Side-chain replacements in a minibinder against glutamate racemase

The starting design is a 72-residue minibinder that meets its target, a glutamate racemase from the Terrabacteria group, with two helices and the long loop between them.

Target sequence: MREPQRSRIGVFDSGVGGLTVLRELYRQLPKESILYFGDTARLPYGKRSPQVILQYVREILTWMAAEEVKMVIMACNTSSALALETVQQEFNMPILGVILPGARAAVRQGRRIGVISTPATAASNAYRHAIHEITPDALVWQMACPEFVPLIEQNRLHDPYTLEVAKGYLQPLLDADIDTLVFGCTHYRHLTPVFQQILPSHIRLVDPASHVVKAARQELEVMGLRNSEMSIATRFTVSGCPQQFAELSHQWLGFTPMVEKISLPCLSSICPQPLEIRE

Starting design: MDIGWLMRRLNYLMQELALYLDPDPDRPDPYSEDNIDPDDDFSPEAKARFRELPAEAREIARLYREARRAAQ

The predicted pose of the binder on its target:
Amino acid sequence: MREPQRSRIGVFDSGVGGLTVLRELYRQLPKESILYFGDTARLPYGKRSPQVILQYVREILTWMAAEEVKMVIMACNTSSALALETVQQEFNMPILGVILPGARAAVRQGRRIGVISTPATAASNAYRHAIHEITPDALVWQMACPEFVPLIEQNRLHDPYTLEVAKGYLQPLLDADIDTLVFGCTHYRHLTPVFQQILPSHIRLVDPASHVVKAARQELEVMGLRNSEMSIATRFTVSGCPQQFAELSHQWLGFTPMVEKISLPCLSSICPQPLEIRE
Amino acid sequence: MDIGWLMRRLNYLMQELALYLDPDPDRPDPYSEDNIDPDDDFSPEAKARFRELPAEAREIARLYREARRAAQ
């Protein structure tokens, strides 16, 4: 409670995808101290039921609240799509998601908008709804891309298979003559060189990561929570293997972070689990 | 006033503002209606509500900051 402006911003994702948000925080808000969490033991999020995602998000936010973060950015698109509205009412720190900032950025670029995302995000229609709320006559094509997150987390960016999978997912969007492509998953920024081999140069690429950080800056200003002192080093945490995360992170960060493994609080341990965990 | 409610209300108001603003984080007033895209097709009712959002957000932010100081 004392000097809350010096507390960390929490950023969470299912894996390395949230590093795209972290890089934007470093660029746009260099004085802010950050707690990063990747839920790598429970990857992939994109095939989980909404009930399972909500449970995971509550566990992460309970932990981040105990760490006394001043704000949380839900870098994960699946978490933002399925959990944000619910969990914003349940916690005593501001929580931001990536969908609305991404949708706003997309409608400023074009009117024939493709969205690549996880199956769970696509099924939620979160991007379609957000885009149409802003611009009702925009045309939206959503493509679920279940293979991308595993390929990225396994560091298969240069595998010829990855290029062929990407061609398959993008072809229907090219056939629709999109003018704008939204990375509806934080991980997909890591595939930009692959996408650039496939996409015509006139198609605008939208990564929600920079736009959610702009929104975070505004909320910090409004709440009087901007840090004016020297930042402290980012704390990197995961639920899975720290070494694997650190090695994979190097190519996006330009350094190999020290990574802690943490155990999340179990919020359902006192009752038998429903059958919701079958995906 | 409940500090949790003030924070959650402010978070909501900022999300509503983000639908309409093209914010410049380097400006002194992040809520300024000068950040509205002049080419937007908002209805007169939406524009009227949009003028109200910054005033409410400033008041809630003031109350939130007072509540935070009182809790120290």

The complexes described here are modelled, and every binding outcome is a prediction drawn from them, not a measurement.

On binder helix 1, Met7 lies against target residues Asn92 to Pro94, Leu10 and Met14 gather around target Val222, and Leu19 reaches target Leu100 and Ile134. Among these nonpolar groups, binder Asn11 and Gln15 supply hydrogen bonds. Aspartates in the loop pair with target Arg108 and Arg217, while Tyr64 on helix 2 rests on target Met223. Each variant is compared with the parent, the best design so far, and every replacement is in the binder.

1. In which direction does N11D shift affinity for the target? Result: Sharply downward, by prediction, so the parent stays. Asn11 sits against target Pro94 and hydrogen-bonds to Gln88, Glu219 and the backbone of Ile95. Aspartate swaps a hydrogen-bond donor for a negative charge, which may be unwelcome beside Glu219. The variant cannot be placed reliably on the target, however, so its contacts are unknown.

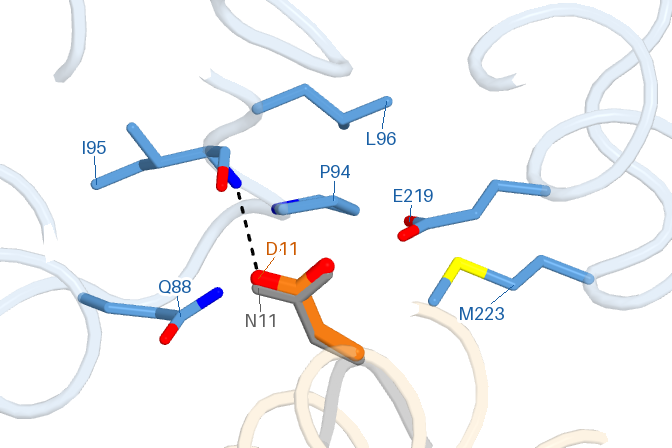
N11D, with the old side chain gray, the new one orange, and target residues including Gln88, Pro94, Ile95 and Glu219 blue. Each close-up shows one of several predicted models, with close polar atoms joined by dashes; a bond that most other predictions lack is treated as absent in the text.

2. Does Y31F tend to improve or spoil binding? Result: It is predicted to improve it, and the variant becomes the parent. Either ring at this loop position lies against target Val222, and removing the hydroxyl plausibly suits that nonpolar neighbour. The loop also gains contacts, from Pro23 to target Lys214 and from Pro30 to Val222.

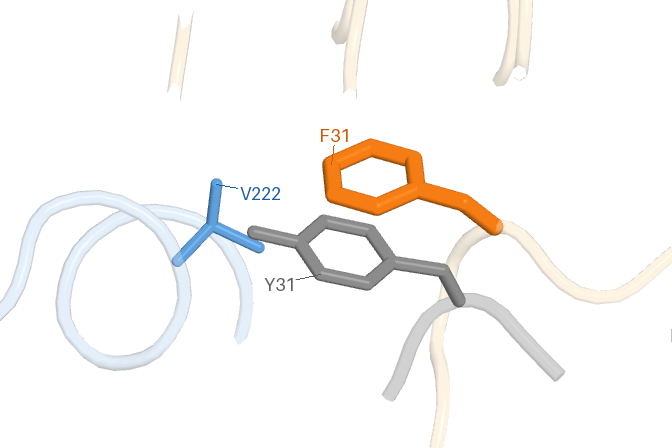
Y31F beside target Val222.

3. Would you expect Y20N to loosen the binder's hold? Result: Yes, the modelled hold loosens, and Tyr20 is kept. The backbone of this helix 1 tyrosine hydrogen-bonds to target Arg104, whereas asparagine only grazes Arg104 and Arg108. Binder Pro30 also leaves target Val222. The large ring may help position the end of the helix and the loop beyond it.

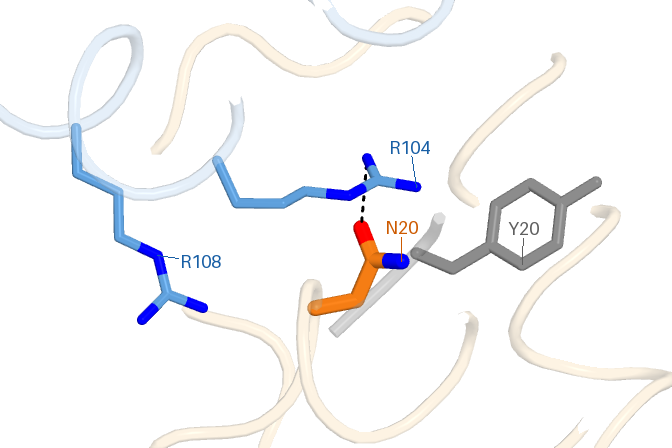
Y20N with target Arg104 and Arg108.

4. Will P25F let the binder engage the target more strongly? Result: No, predicted binding is about as strong, and the parent stands. Pro25 in the loop touches target Arg217, while phenylalanine finds no lasting partner. Target Arg104 gains a salt bridge to binder Asp37 but loses its bond to Tyr20, so the changes may roughly cancel.

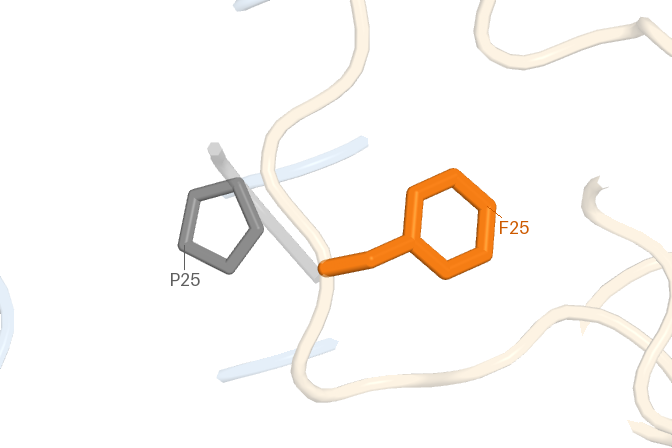
P25F, with the old binder laid onto the new pose and no target residue near enough to draw.

5. How would you characterise the binding outcome of Y64M? Result: Greatly impaired binding is predicted, so Tyr64 remains. The tyrosine on helix 2 lies against target Met223, and with methionine the model finds no dependable arrangement of the complex. A broad, rigid ring may give support that a flexible chain cannot, though there are no new contacts to check this against.

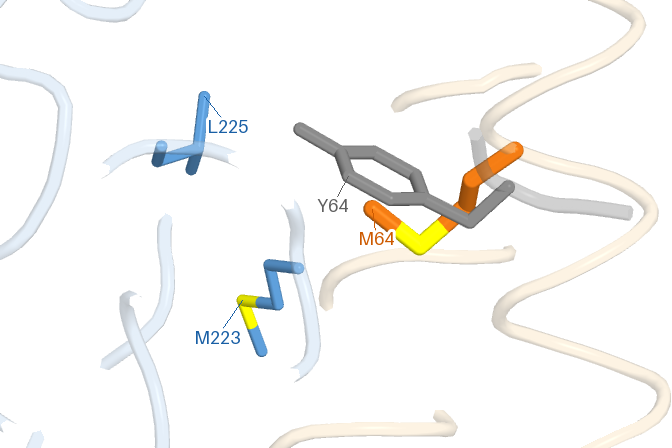
Y64M with target Met223 and Leu225.

6. Which way does N11D move affinity now that the parent carries Phe31? Result: Downward; computed affinity drops, and Asn11 stays. Aspartate keeps the contacts with target Gln88, Pro94 and the Ile95 backbone, but the hydrogen bond to Glu219 gives way to two negative charges close together. That repulsion probably costs something in this parent, as may the loss of binder Tyr20's bond to target Arg104.

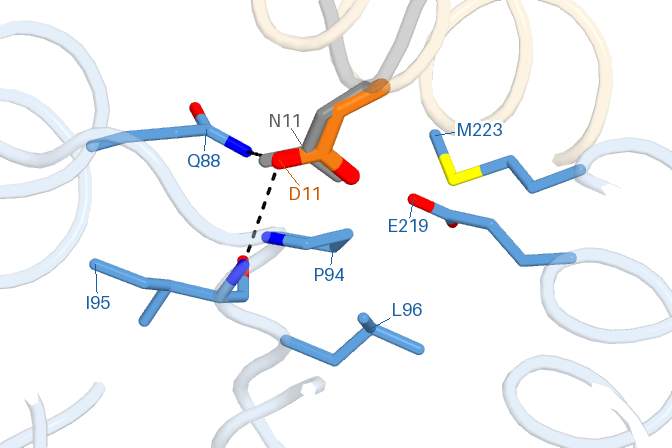
N11D among target Gln88, Pro94, Ile95 and Glu219.

7. Is N11S likely to improve binding or spoil it? Result: It seems to do neither in the prediction, and the parent is retained. Serine still touches target Pro94 and bonds to Glu219, but lacks the bonds to Gln88 and Ile95. Binder Met7 and Tyr20 also lose contacts. New hydrogen bonds may compensate, from binder Gln15 to target Glu219 and from binder Asp22 and the Pro23 backbone to target Gln218.

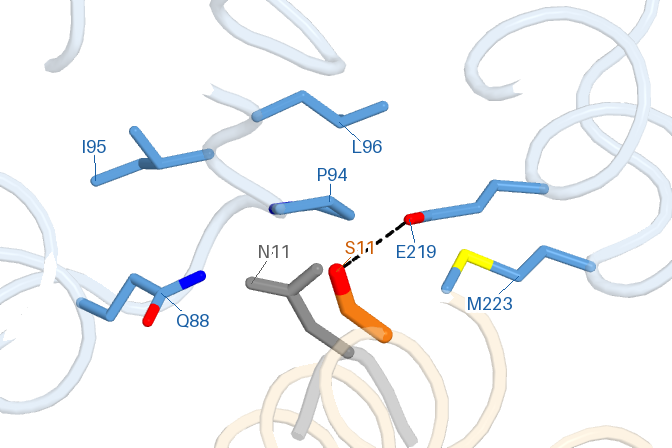
N11S among target Gln88, Pro94, Ile95 and Glu219.

8. Would you expect N11R to loosen the hold on the target? Result: Yes, the predicted hold is looser, and the replacement is dropped. Arginine keeps the bonds to target Gln88 and Ile95, forms a salt bridge with Glu219 and reaches Met223. Despite other gains nearby, binder Arg8 loses its bond to target Asn92, and binder Tyr20 its bond to Arg104. Fitting in so long a side chain may disturb helix 1 more than the charge pairing repays.

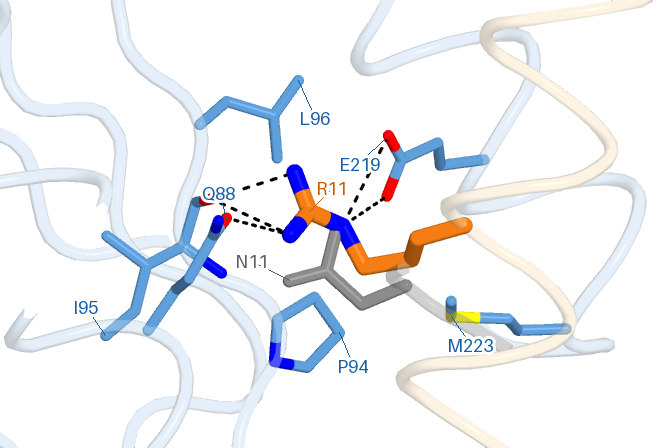
N11R with target Gln88, Pro94, Glu219 and Met223.

9. Will F42Q make the binder engage more strongly? Result: No, less strongly according to the model, so Phe42 stays. This loop ring lies on target Ile134, whereas glutamine makes no persistent contact. Binder Pro23 also parts from target Lys214. A new salt bridge between binder Asp37 and target Arg104 apparently cannot make up for the lost nonpolar packing.

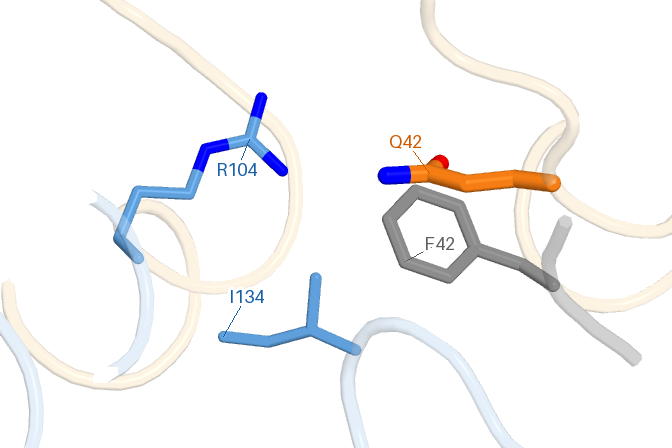
F42Q with target Arg104 and Ile134.

10. What is the binding outcome of D40I? Result: Improved binding is predicted, and this variant is the new parent. Asp40 in the loop forms a salt bridge with target Arg108. Isoleucine instead nestles against Arg104, Val107 and Arg108, while binder Asp37 gains a salt bridge to Arg104. Arginine has a hydrocarbon stem beneath its charged tip, so this patch probably welcomes a nonpolar group when other aspartates can serve the charges.

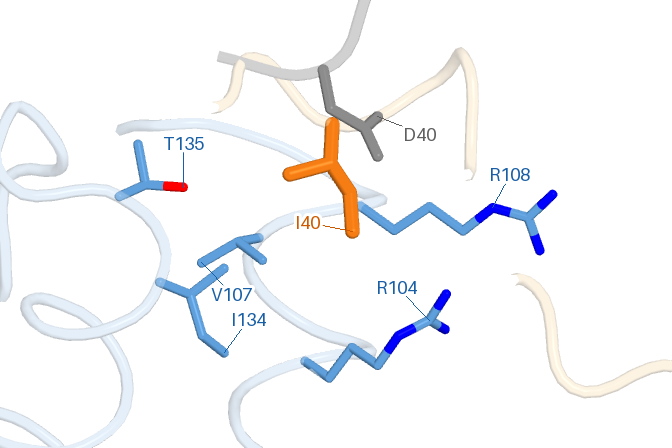
D40I near target Arg104, Val107 and Arg108, with the old binder laid onto the new pose.

11. In which direction does Q15N shift affinity? Result: Upward; predicted affinity rises, and Asn15 is carried forward. Gln15 on helix 1 bonds to target Gln88 and touches Leu100, while the shorter amide bonds to the Ile95 backbone. Binder Ala18 and Leu19 now reach target Pro101 and Ala130, respectively, and binder Ser43 bonds to target Ile134, backbone to backbone. Binder Glu16 also escapes the like charge of target Glu133. The shorter side chain may let the helix settle more snugly.

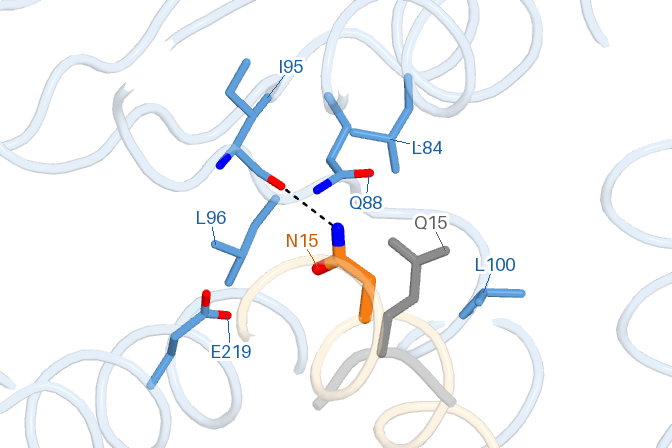
Q15N with target Gln88, Ile95 and Leu100.

12. Does L21P tend to help or harm binding? Result: It is predicted to harm it severely, and the parent stays. Leu21, just past helix 1, hydrogen-bonds through its backbone to target Arg104. Proline touches Ile134 instead, and the contacts just gained by binder Asn15, Ala18 and Leu19 disappear. Its ring restricts the backbone, which probably redirects the loop and unseats the end of the helix.

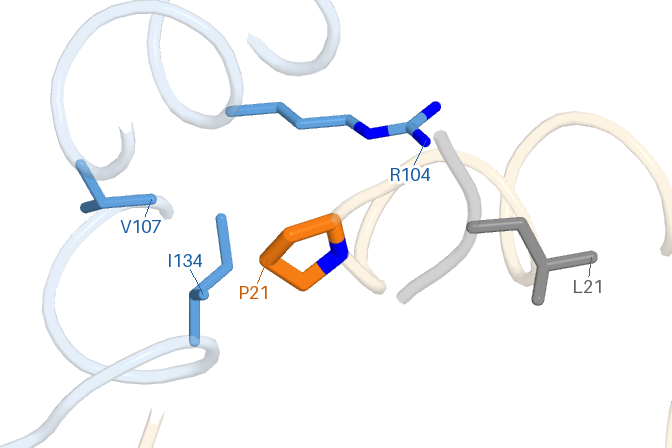
L21P near target Arg104, Val107 and Ile134, with the old binder laid onto the new pose.

13. Would you expect L21V to loosen the binder's grip? Result: No, the computed grip tightens, and Val21 joins the parent. Valine preserves the backbone bond to target Arg104. Binder Tyr20 gains contact with target Ile134, while binder Arg68 loses a bond to the backbone of target Gly224. The benefit may come indirectly through loop shape, but the contacts do not clearly explain it.

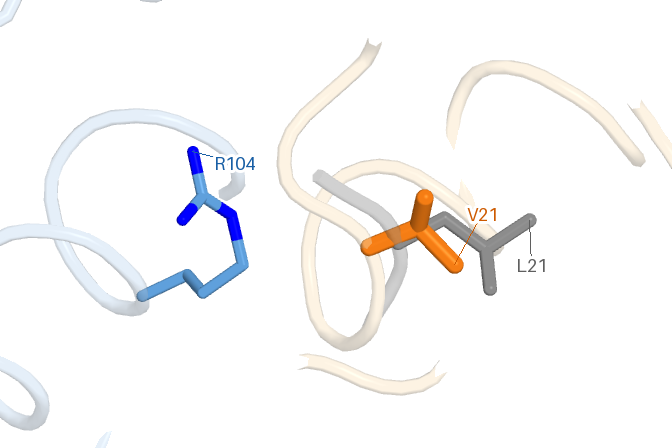
L21V beside target Arg104.

14. Will N11D let the present parent engage the target more strongly? Result: No, about as strongly in the prediction, so Asn11 is kept. Aspartate again bonds to target Gln88 and Ile95 and sits near the like charge of Glu219. This time binder Asn15 gains a bond to the backbone of target Gly97, and binder Tyr20 trades its Ile134 contact for a bond to Glu133. These may offset the repulsion and other losses, suggesting that the cost of a replacement depends on the design around it.

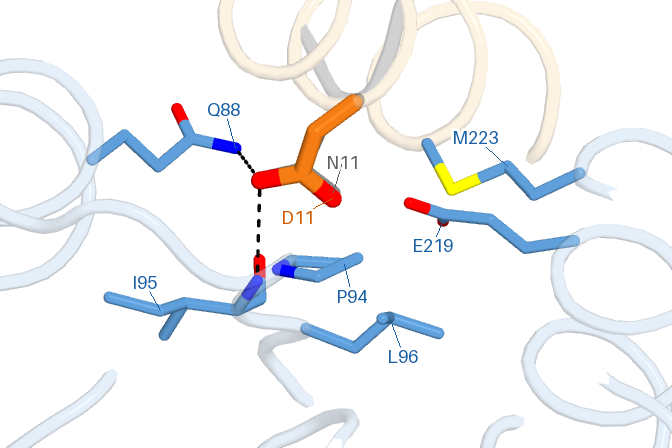
N11D with target Gln88, Pro94, Ile95 and Glu219.

15. How would you describe the effect of A18W on binding? Result: Predicted binding is essentially unchanged, and Ala18 stays. Both residues on helix 1 touch target Pro101 and bond through the backbone to Arg104. Tryptophan also reaches Ala215, Gln218 and Glu219, hydrogen-bonding to the last. Why this extra surface brings no gain is not evident from the contacts.

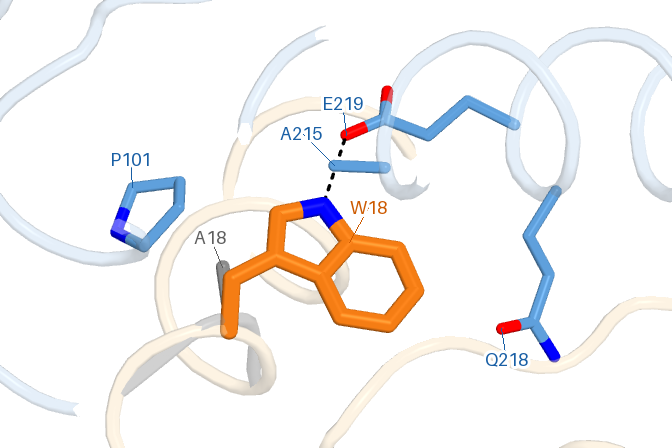
A18W with target Pro101, Ala215, Gln218 and Glu219.

16. Which way does M14F shift affinity? Result: Neither way; expected affinity is about the same, and Met14 remains. Both side chains reach from helix 1 to target Gln218, Glu219 and Val222, so this surface seems to accept either large nonpolar group. Binder Arg68 regains its bond to target Gly224, while binder Leu10 loses touch with Val222.

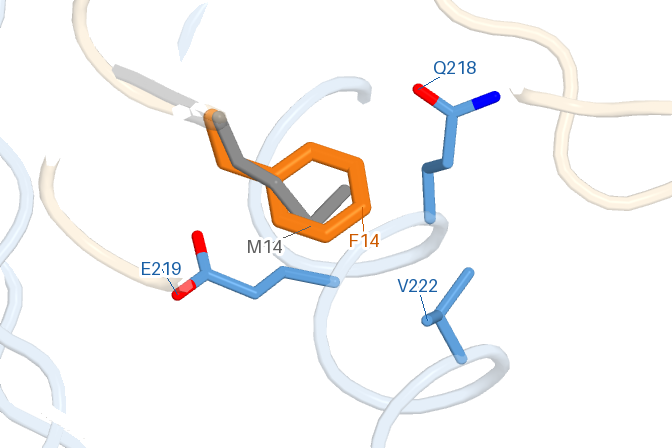
M14F with target Gln218, Glu219 and Val222.

The best design carries Y31F, D40I, Q15N and L21V. It is predicted to bind far better than the start, and its interface is modelled with confidence.

Final design: MDIGWLMRRLNYLMNELALYVDPDPDRPDPFSEDNIDPDIDFSPEAKARFRELPAEAREIARLYREARRAAQ

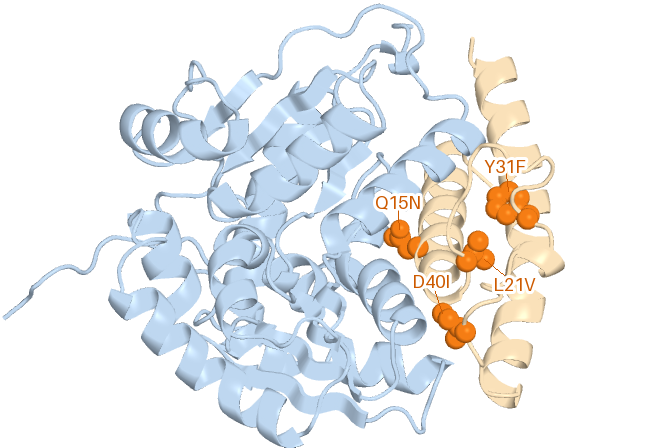
The whole final complex, with the target pale blue, the binder pale orange and the side chains changed by Q15N, L21V, Y31F and D40I as orange spheres.

For this target, the predictions favor compact polar side chains in the middle of helix 1, with Asn11 and Asn15 both bonding to the backbone of target Ile95. Position 11 tolerates serine, but arginine does worse, and aspartate ranges from neutral to very damaging depending on the parent.

They also favor nonpolar cover on either side. Around target Val222 and Met223, that means binder Phe31, Tyr64 and methionine or phenylalanine at 14. Around target Val107 and Ile134, it means binder Ile40, Phe42 and Tyr20, with loop aspartates pairing with target Arg104 and Arg108, and valine at 21 keeping the backbone bond to Arg104. The predictions argue against proline at 21, polar amides at 20 or 42, and methionine at 64, and they show no reward for added aromatic bulk at 18 or 25.